The starting design was a nanobody modelled against the antitoxin component of a Leptospira toxin-antitoxin system. Its CDR2 lay along a target loop, while CDR1 and CDR3 leaned on a neighbouring helix. Every structure and binding effect described here was computed, and none was measured.

Target sequence: MSEEIYERFEFIQESIVIIQTRFEKIKFPDDLINSNDGITILDSIAMRIQAIGDNIKSVVKLDDKFLNKYPDTDWEKIMKMRDVISHHYEGLDHEIIFNICKNKIPELKQSVEFILKLRNGV

Starting nanobody, numbered sequentially along the chain: EVQLQASGGGLVQAGGSLRLSCAASRSDVQIYNMGWYRQAPGKQRELVASIGFKGGTSYPDSVKGRFAISRDNAENTVYLQMNSLKPEDTAVYYCNTITLDAEEFWGQGTQVTVSS

Structure prediction before any mutation:
Amino acid sequence: MSEEIYERFEFIQESIVIIQTRFEKIKFPDDLINSNDGITILDSIAMRIQAIGDNIKSVVKLDDKFLNKYPDTDWEKIMKMRDVISHHYEGLDHEIIFNICKNKIPELKQSVEFILKLRNGV
Amino acid sequence: EVQLQASGGGLVQAGGSLRLSCAASRSDVQIYNMGWYRQAPGKQRELVASIGFKGGTSYPDSVKGRFAISRDNAENTVYLQMNSLKPEDTAVYYCNTITLDAEEFWGQGTQVTVSS
């Protein structure tokens, strides 16, 4: 049970690294839509944000009380990020994706790193 | 090494209130998270409140609206205000801290007994 939860956080950490690496090339929201390279980055980041939300939902399903230990992170809001992204059929909102990468991913990174440290320290 | 001292337990009638406190032995240790757990006889220990260093709080549904956690970062102390107590809240209550270095410490418990 707890090992599977920490494996989910390892996947989240991998997704964060990929998002941040690809986001390094992006200075303005419109960079995500003004070229084929920008659109490729947008699509890649959107898939990784979806994967993060899916893995958090899996953590809740495995142990619905685990995330209660980490109240400074709004886990419900993180899970809802995937719902915004999954409206692909009408196009991705690049300004929302840009804001997630700039403002929410760094916060999540800190929480995930701390949680993974606890596995090793406990 | 951080030692945690929990206090404030006791006997109270249903509908009453208690305020628990838990102080860390060292004020120079930076605490990331603080929490209260409880364990009734024959049951698993369960989290009843947590608070992060940014002030975020979390409660299970069984106590939400009745319990309130707070912290004093200058004193490295966490408090649990317990209102509208029920006999099923009877348990030993333990405080817990997690330091910024991801070290977890537990206090010795304080007994809370709620009579009908």

The backbone of nanobody residues 53 to 56 hydrogen-bonded to target Asp72, and nanobody Leu47, Ser50 and Ser58 gathered around target Asn68. Nearby, the nanobody's Tyr32, Ile98 and Ala102 covered a helical patch formed by target Phe114, Lys117 and Leu118. Each mutant was made from the template, meaning the best design up to that point, and every swap was in the nanobody.

## Ser50Gly and Gly56Ser

In CDR2, Ser50 hydrogen-bonded to the backbone of target Asn68 and rested on Pro71, while the Gly56 backbone bonded to target Asp72. Together, Ser50Gly and Gly56Ser were predicted to be harmful. The mutant could not be placed reliably, and either the lost hydroxyl or the lost glycine flexibility could have been responsible.

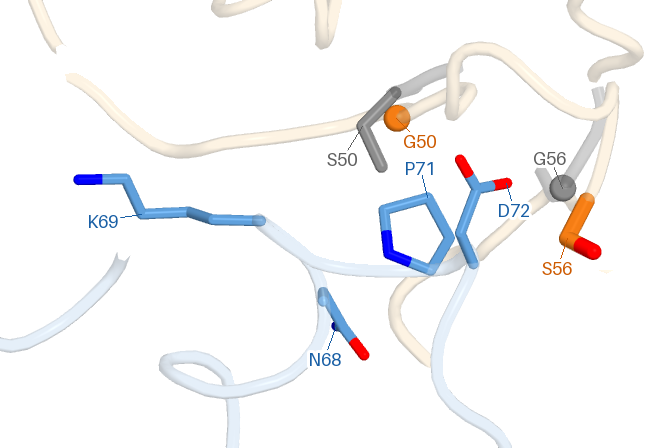
Ser50Gly and Gly56Ser, with old side chains in gray, new ones in orange, and target Asn68, Lys69, Pro71 and Asp72 in blue. In every panel, a dashed line is a polar contact in that particular model; the text goes by what most predictions agree on, which may be fewer bonds.

## Lys54Arg and Ser58Asn

Lys54Arg altered a residue that lay against target Asp72 and bonded to it through the backbone, and Ser58Asn altered a hydrogen-bond partner of target Asn68. The pair was predicted to be deleterious. No dependable binding mode emerged, so the contacts offered no explanation.

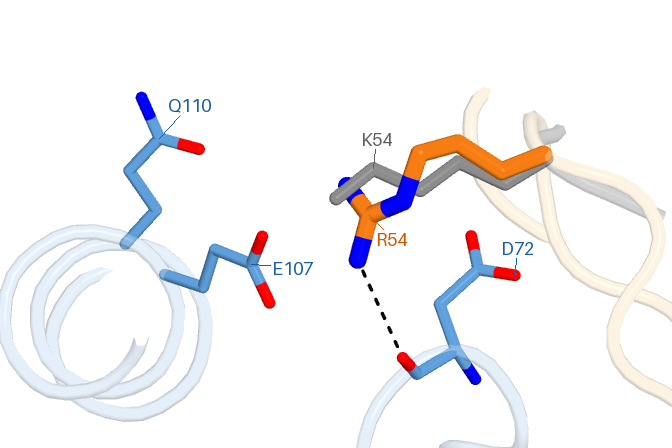
Lys54Arg beside target Asp72, Glu107 and Gln110.

## Lys54Ser

Lys54Ser changed only the lysine lying against target Asp72. This swap was predicted to be harmful, and it left the nanobody's placement uncertain. Serine can make the same backbone bond, so the lysine's length or its positive charge near the aspartate probably mattered.

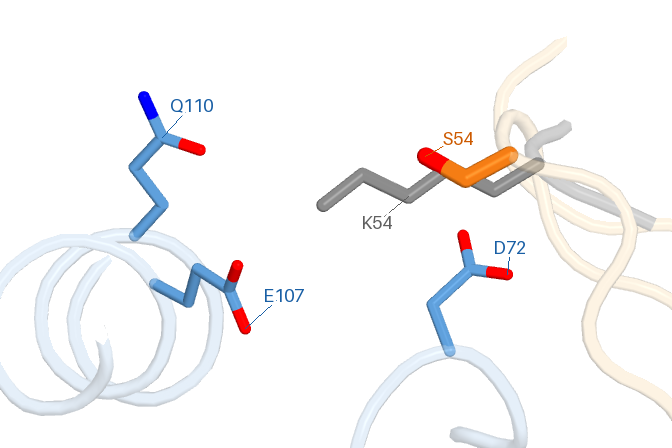
Lys54Ser with target Asp72, Glu107 and Gln110.

## Tyr32Val

In CDR1, Tyr32 leaned on target Phe114. Exchanging its ring for a short, branched side chain, Tyr32Val, was predicted to be deleterious. The model found no convincing arrangement, perhaps because valine could not reach across the phenylalanine as a ring could.

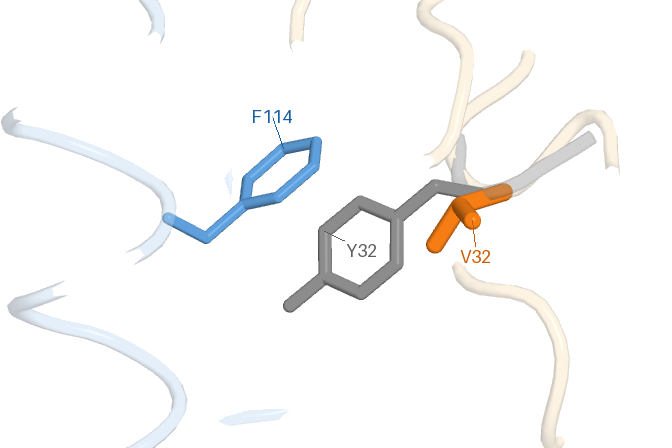
Tyr32Val near target Phe114, overlaid on the template's pose.

## Ala102Phe

Ala102Phe put a ring where a CDR3 methyl group met target Lys117 and Leu118. The predicted effect was harmful. With no trustworthy complex to inspect, crowding against the helix was only a plausible guess.

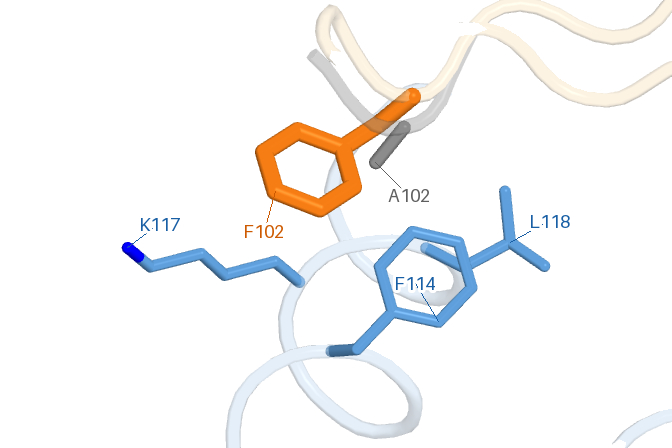
Ala102Phe beside target Phe114, Lys117 and Leu118.

## Asn33Ile

Asn33 in CDR1 hydrogen-bonded to the backbone of target Lys69. Asn33Ile was predicted to be beneficial, and this mutant became the template. The isoleucine gave up that bond and settled against target Tyr70 and Phe114, suggesting that this aromatic surface preferred a nonpolar partner. Elsewhere, nanobody Glu46 gained a salt bridge to target Lys65, and nanobody Gly55 lost its bond to target Asp72.

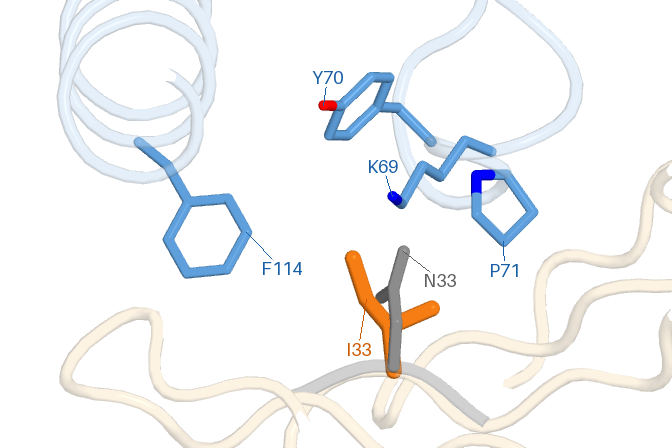
Asn33Ile among target Lys69, Tyr70, Pro71 and Phe114.

## Leu100Pro

Leu100 in CDR3 only grazed target Phe114. Leu100Pro was predicted to be helpful and was carried forward. Proline made equally little contact, so the interface did not explain the gain, though its ring may have steadied the loop in a useful shape.

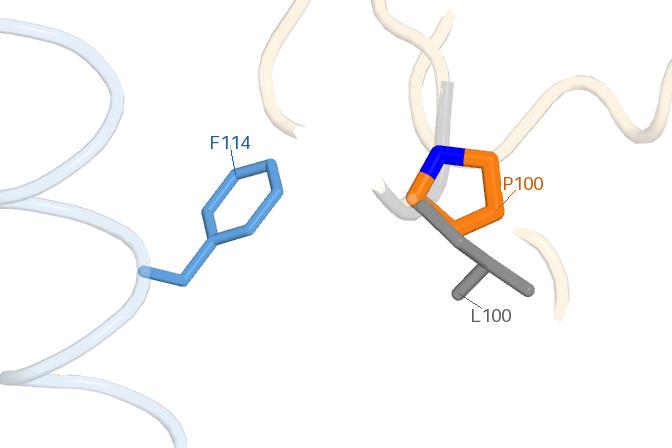
Leu100Pro near target Phe114.

## Lys54Trp and Pro100Met

Lys54Trp replaced the lysine on target Asp72, and Pro100Met replaced the new proline at the edge of target Phe114. The combination was predicted to be strongly deleterious. Trp54 kept the Asp72 contacts and Met100 brushed target Phe114 and Lys117. Nanobody Ile33 engaged target Tyr70 more steadily, but two framework contacts present in the template disappeared: Leu47 with target Lys69, and Pro60 with target Lys65. Losing the charge, the loop stiffness or both may have shifted the fit.

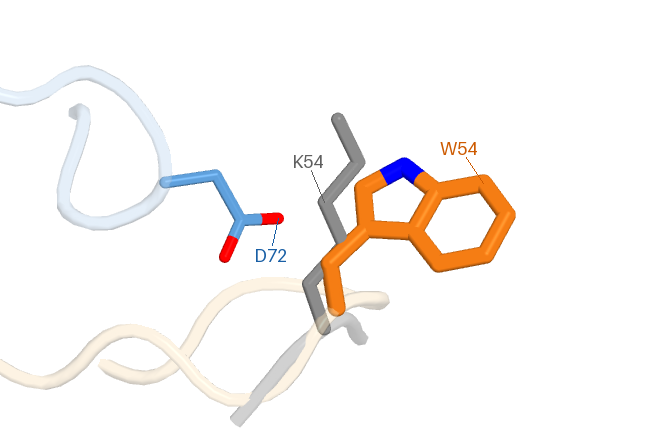
Lys54Trp beside target Asp72.

## Tyr32Trp

Tyr32Trp enlarged the ring resting on target Phe114. It was predicted to be neutral, and the template kept its tyrosine. Tryptophan made the same contact, which, set beside the valine result, suggested that a broad aromatic face was what counted.

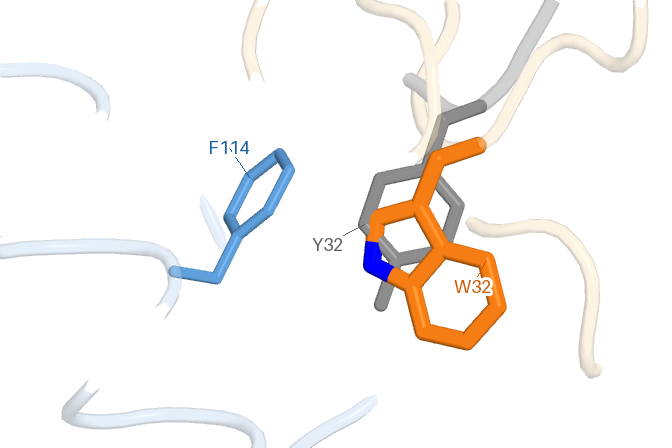
Tyr32Trp with target Phe114.

## Phe53Leu and Glu103Arg

Phe53 bonded to target Asp72 through its backbone, whereas Glu103 in CDR3 had no lasting partner on the target. Phe53Leu with Glu103Arg was predicted to be beneficial, and both swaps entered the template. Leu53 kept the backbone bond and Arg103 likewise found no steady partner. The contacts therefore left the gain unexplained, and neither swap could be credited alone.

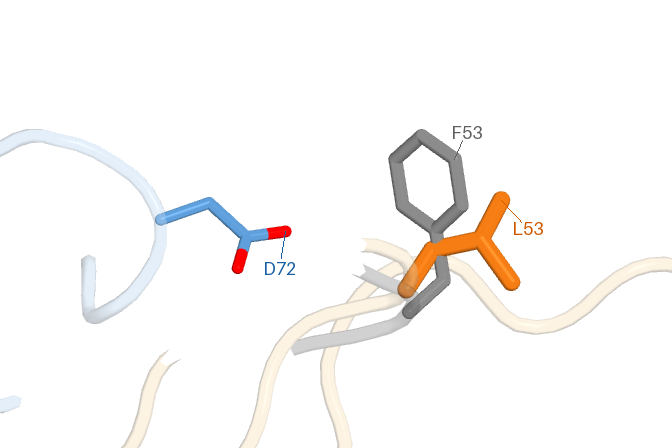
Phe53Leu beside target Asp72.

## Ala102Pro

By now Ala102 touched target Phe114 as well as Lys117 and Leu118. Ala102Pro was predicted to be harmless, but it offered no clear gain and was not kept. Proline held the same contacts, presumably because it was compact enough, and nanobody Ile33 additionally reached target Pro71.

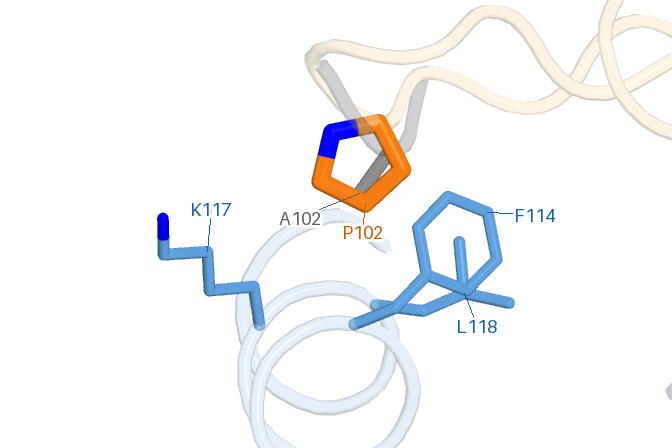
Ala102Pro with target Phe114, Lys117 and Leu118.

## Ala102Trp

Ala102Trp set an indole in the alanine's place against target Phe114, Lys117 and Leu118. The swap was predicted to be very harmful. Tryptophan touched the same residues, so no lost partner accounted for the drop. As with phenylalanine, its bulk may have prevented a close fit.

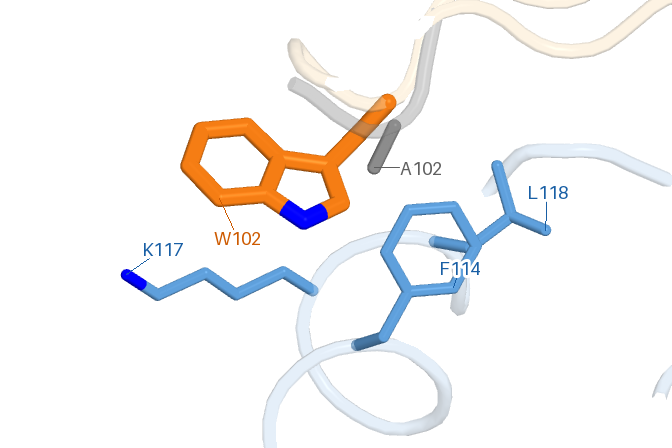
Ala102Trp against target Phe114, Lys117 and Leu118.

## Ala102Leu

At the same alanine on the target helix, Ala102Leu introduced a branched aliphatic side chain. A strongly deleterious effect was predicted. Leucine met target Phe114 and Lys117 but missed Leu118, and the template's salt bridge from Glu104 to target Lys69 was lost. Even this much extra volume seemed to displace CDR3.

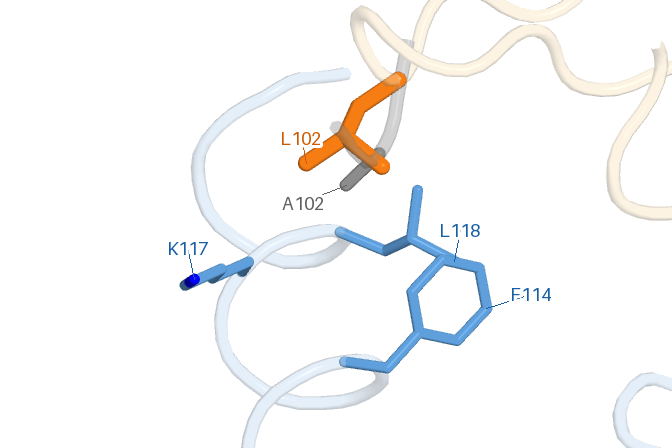
Ala102Leu alongside target Phe114, Lys117 and Leu118.

## Gly52His

Gly52 in CDR2 made only glancing contact with target Pro71 and Asp72. Gly52His was predicted to be severely harmful. Histidine pressed on Asp72, and the backbones of nanobody Leu53 and Lys54 lost their bonds to it. New contacts from nanobody Glu46, Ser50 and Tyr59 to target Lys65, Lys69 and Asn68, respectively, did not compensate. The side chain probably took up the space that let the aspartate approach CDR2.

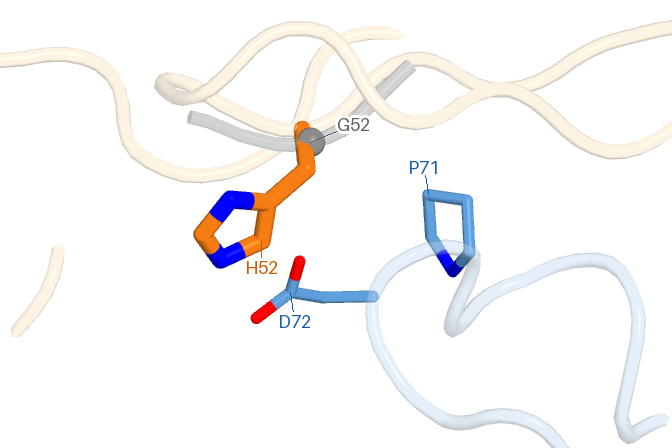
Gly52His beside target Pro71 and Asp72.

## Ser58Val and Ala102Leu

Ser58 hydrogen-bonded to target Asn68 and lay against both it and Pro71, while Ala102 sat on the target helix. Combining Ser58Val with Ala102Leu was predicted to be highly deleterious, and no reliable complex resulted. Valine lacks the serine's hydroxyl, but Ala102Leu had been costly alone, so the valine's share was unclear.

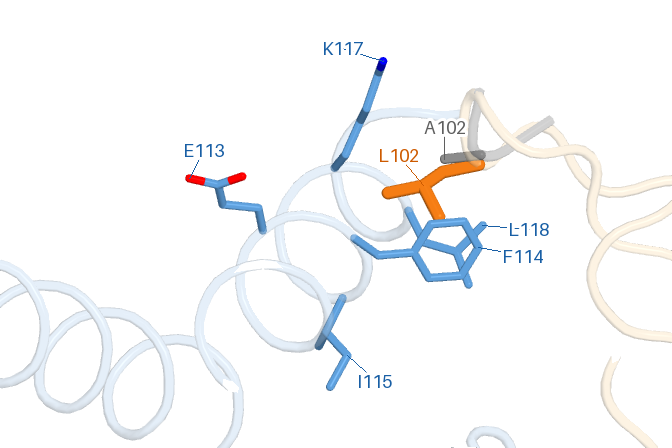
Ala102Leu overlaid on the template's pose, near target residues including Phe114, Lys117 and Leu118.

## Ser50Tyr and Ile98Glu

Ser50Tyr changed the serine touching target Asn68 and Pro71, and Ile98Glu changed the CDR3 isoleucine covering target Phe114 and Leu118. This mutant was predicted to be very harmful to binding, and its position on the target was unresolved. A large ring in a tight spot or a charge on a nonpolar patch could each have done the damage.

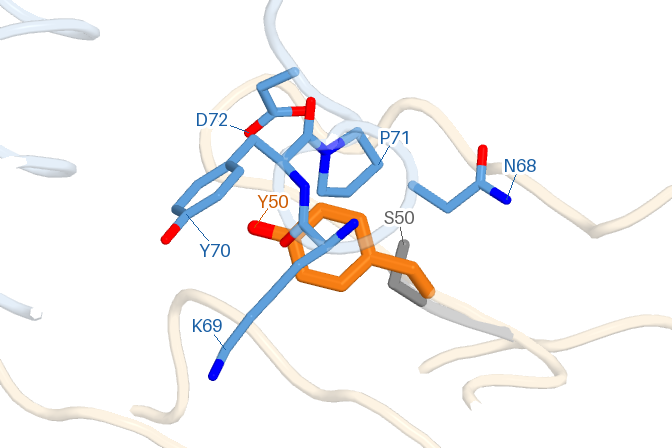
Ser50Tyr overlaid on the template's pose, with target Asn68 through Asp72.

## Gly52Leu

Gly52Leu added a nonpolar side chain to the glycine skirting target Pro71 and Asp72. It was predicted to be strongly deleterious, with no credible docked arrangement. Since histidine had also fared badly, lack of room seemed a likelier cause than polarity.

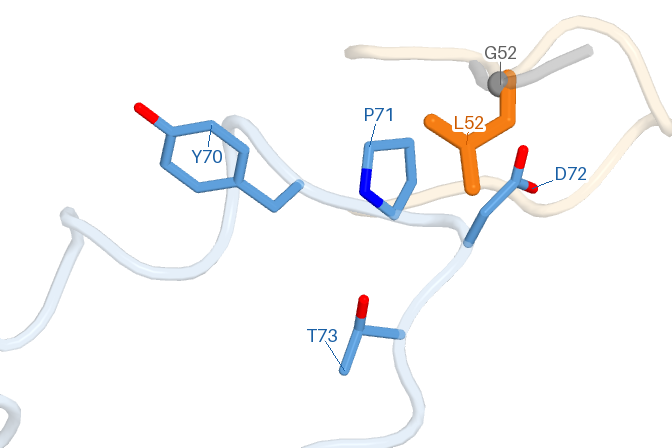
Gly52Leu overlaid on the template's pose, with target Tyr70, Pro71, Asp72 and Thr73.

## The final design and what the target wanted

The best design carried Asn33Ile, Phe53Leu, Leu100Pro and Glu103Arg. It was predicted to be far better than the start, although confidence in its modelled interface was only moderate.

Final nanobody: EVQLQASGGGLVQAGGSLRLSCAASRSDVQIYIMGWYRQAPGKQRELVASIGLKGGTSYPDSVKGRFAISRDNAENTVYLQMNSLKPEDTAVYYCNTITPDAREFWGQGTQVTVSS

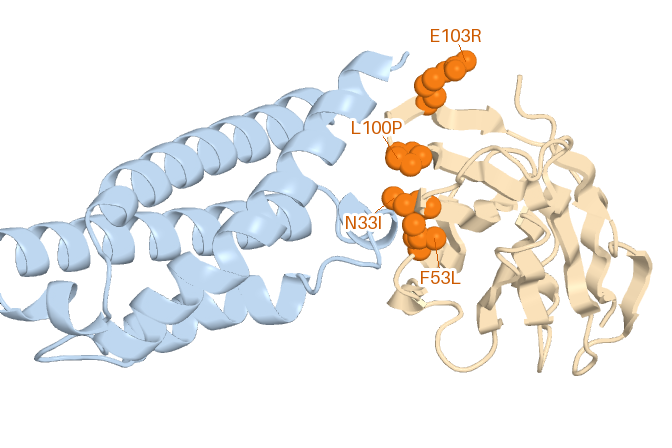
The whole final complex, with the target in pale blue, the nanobody in pale orange and side chains that differ from the start as orange spheres.

Around target Tyr70, Phe114 and Leu118, the predictions favored a nonpolar nanobody surface: an aromatic ring at 32, isoleucine at 33, and compact alanine or proline at 102. Ile98 completed that surface, though it was never changed alone. Proline was favored at 100 despite making little contact, and Leu53 and Arg103 were favored as a pair.

Along the target loop, the predictions favored a CDR2 backbone close enough to bond to target Asp72, with glycine at 52 and lysine at 54. The best design also kept small, polar Ser50 and Ser58 against target Asn68, both changed only in double mutants, and its Glu46 and Glu104 paired with target Lys65 and Lys69. The predictions argued against adding bulk at 52, placing leucine or an aromatic ring at 102, and shortening 32 or 54. With less certainty, they also disfavored a large residue at 50 or a charge at 98.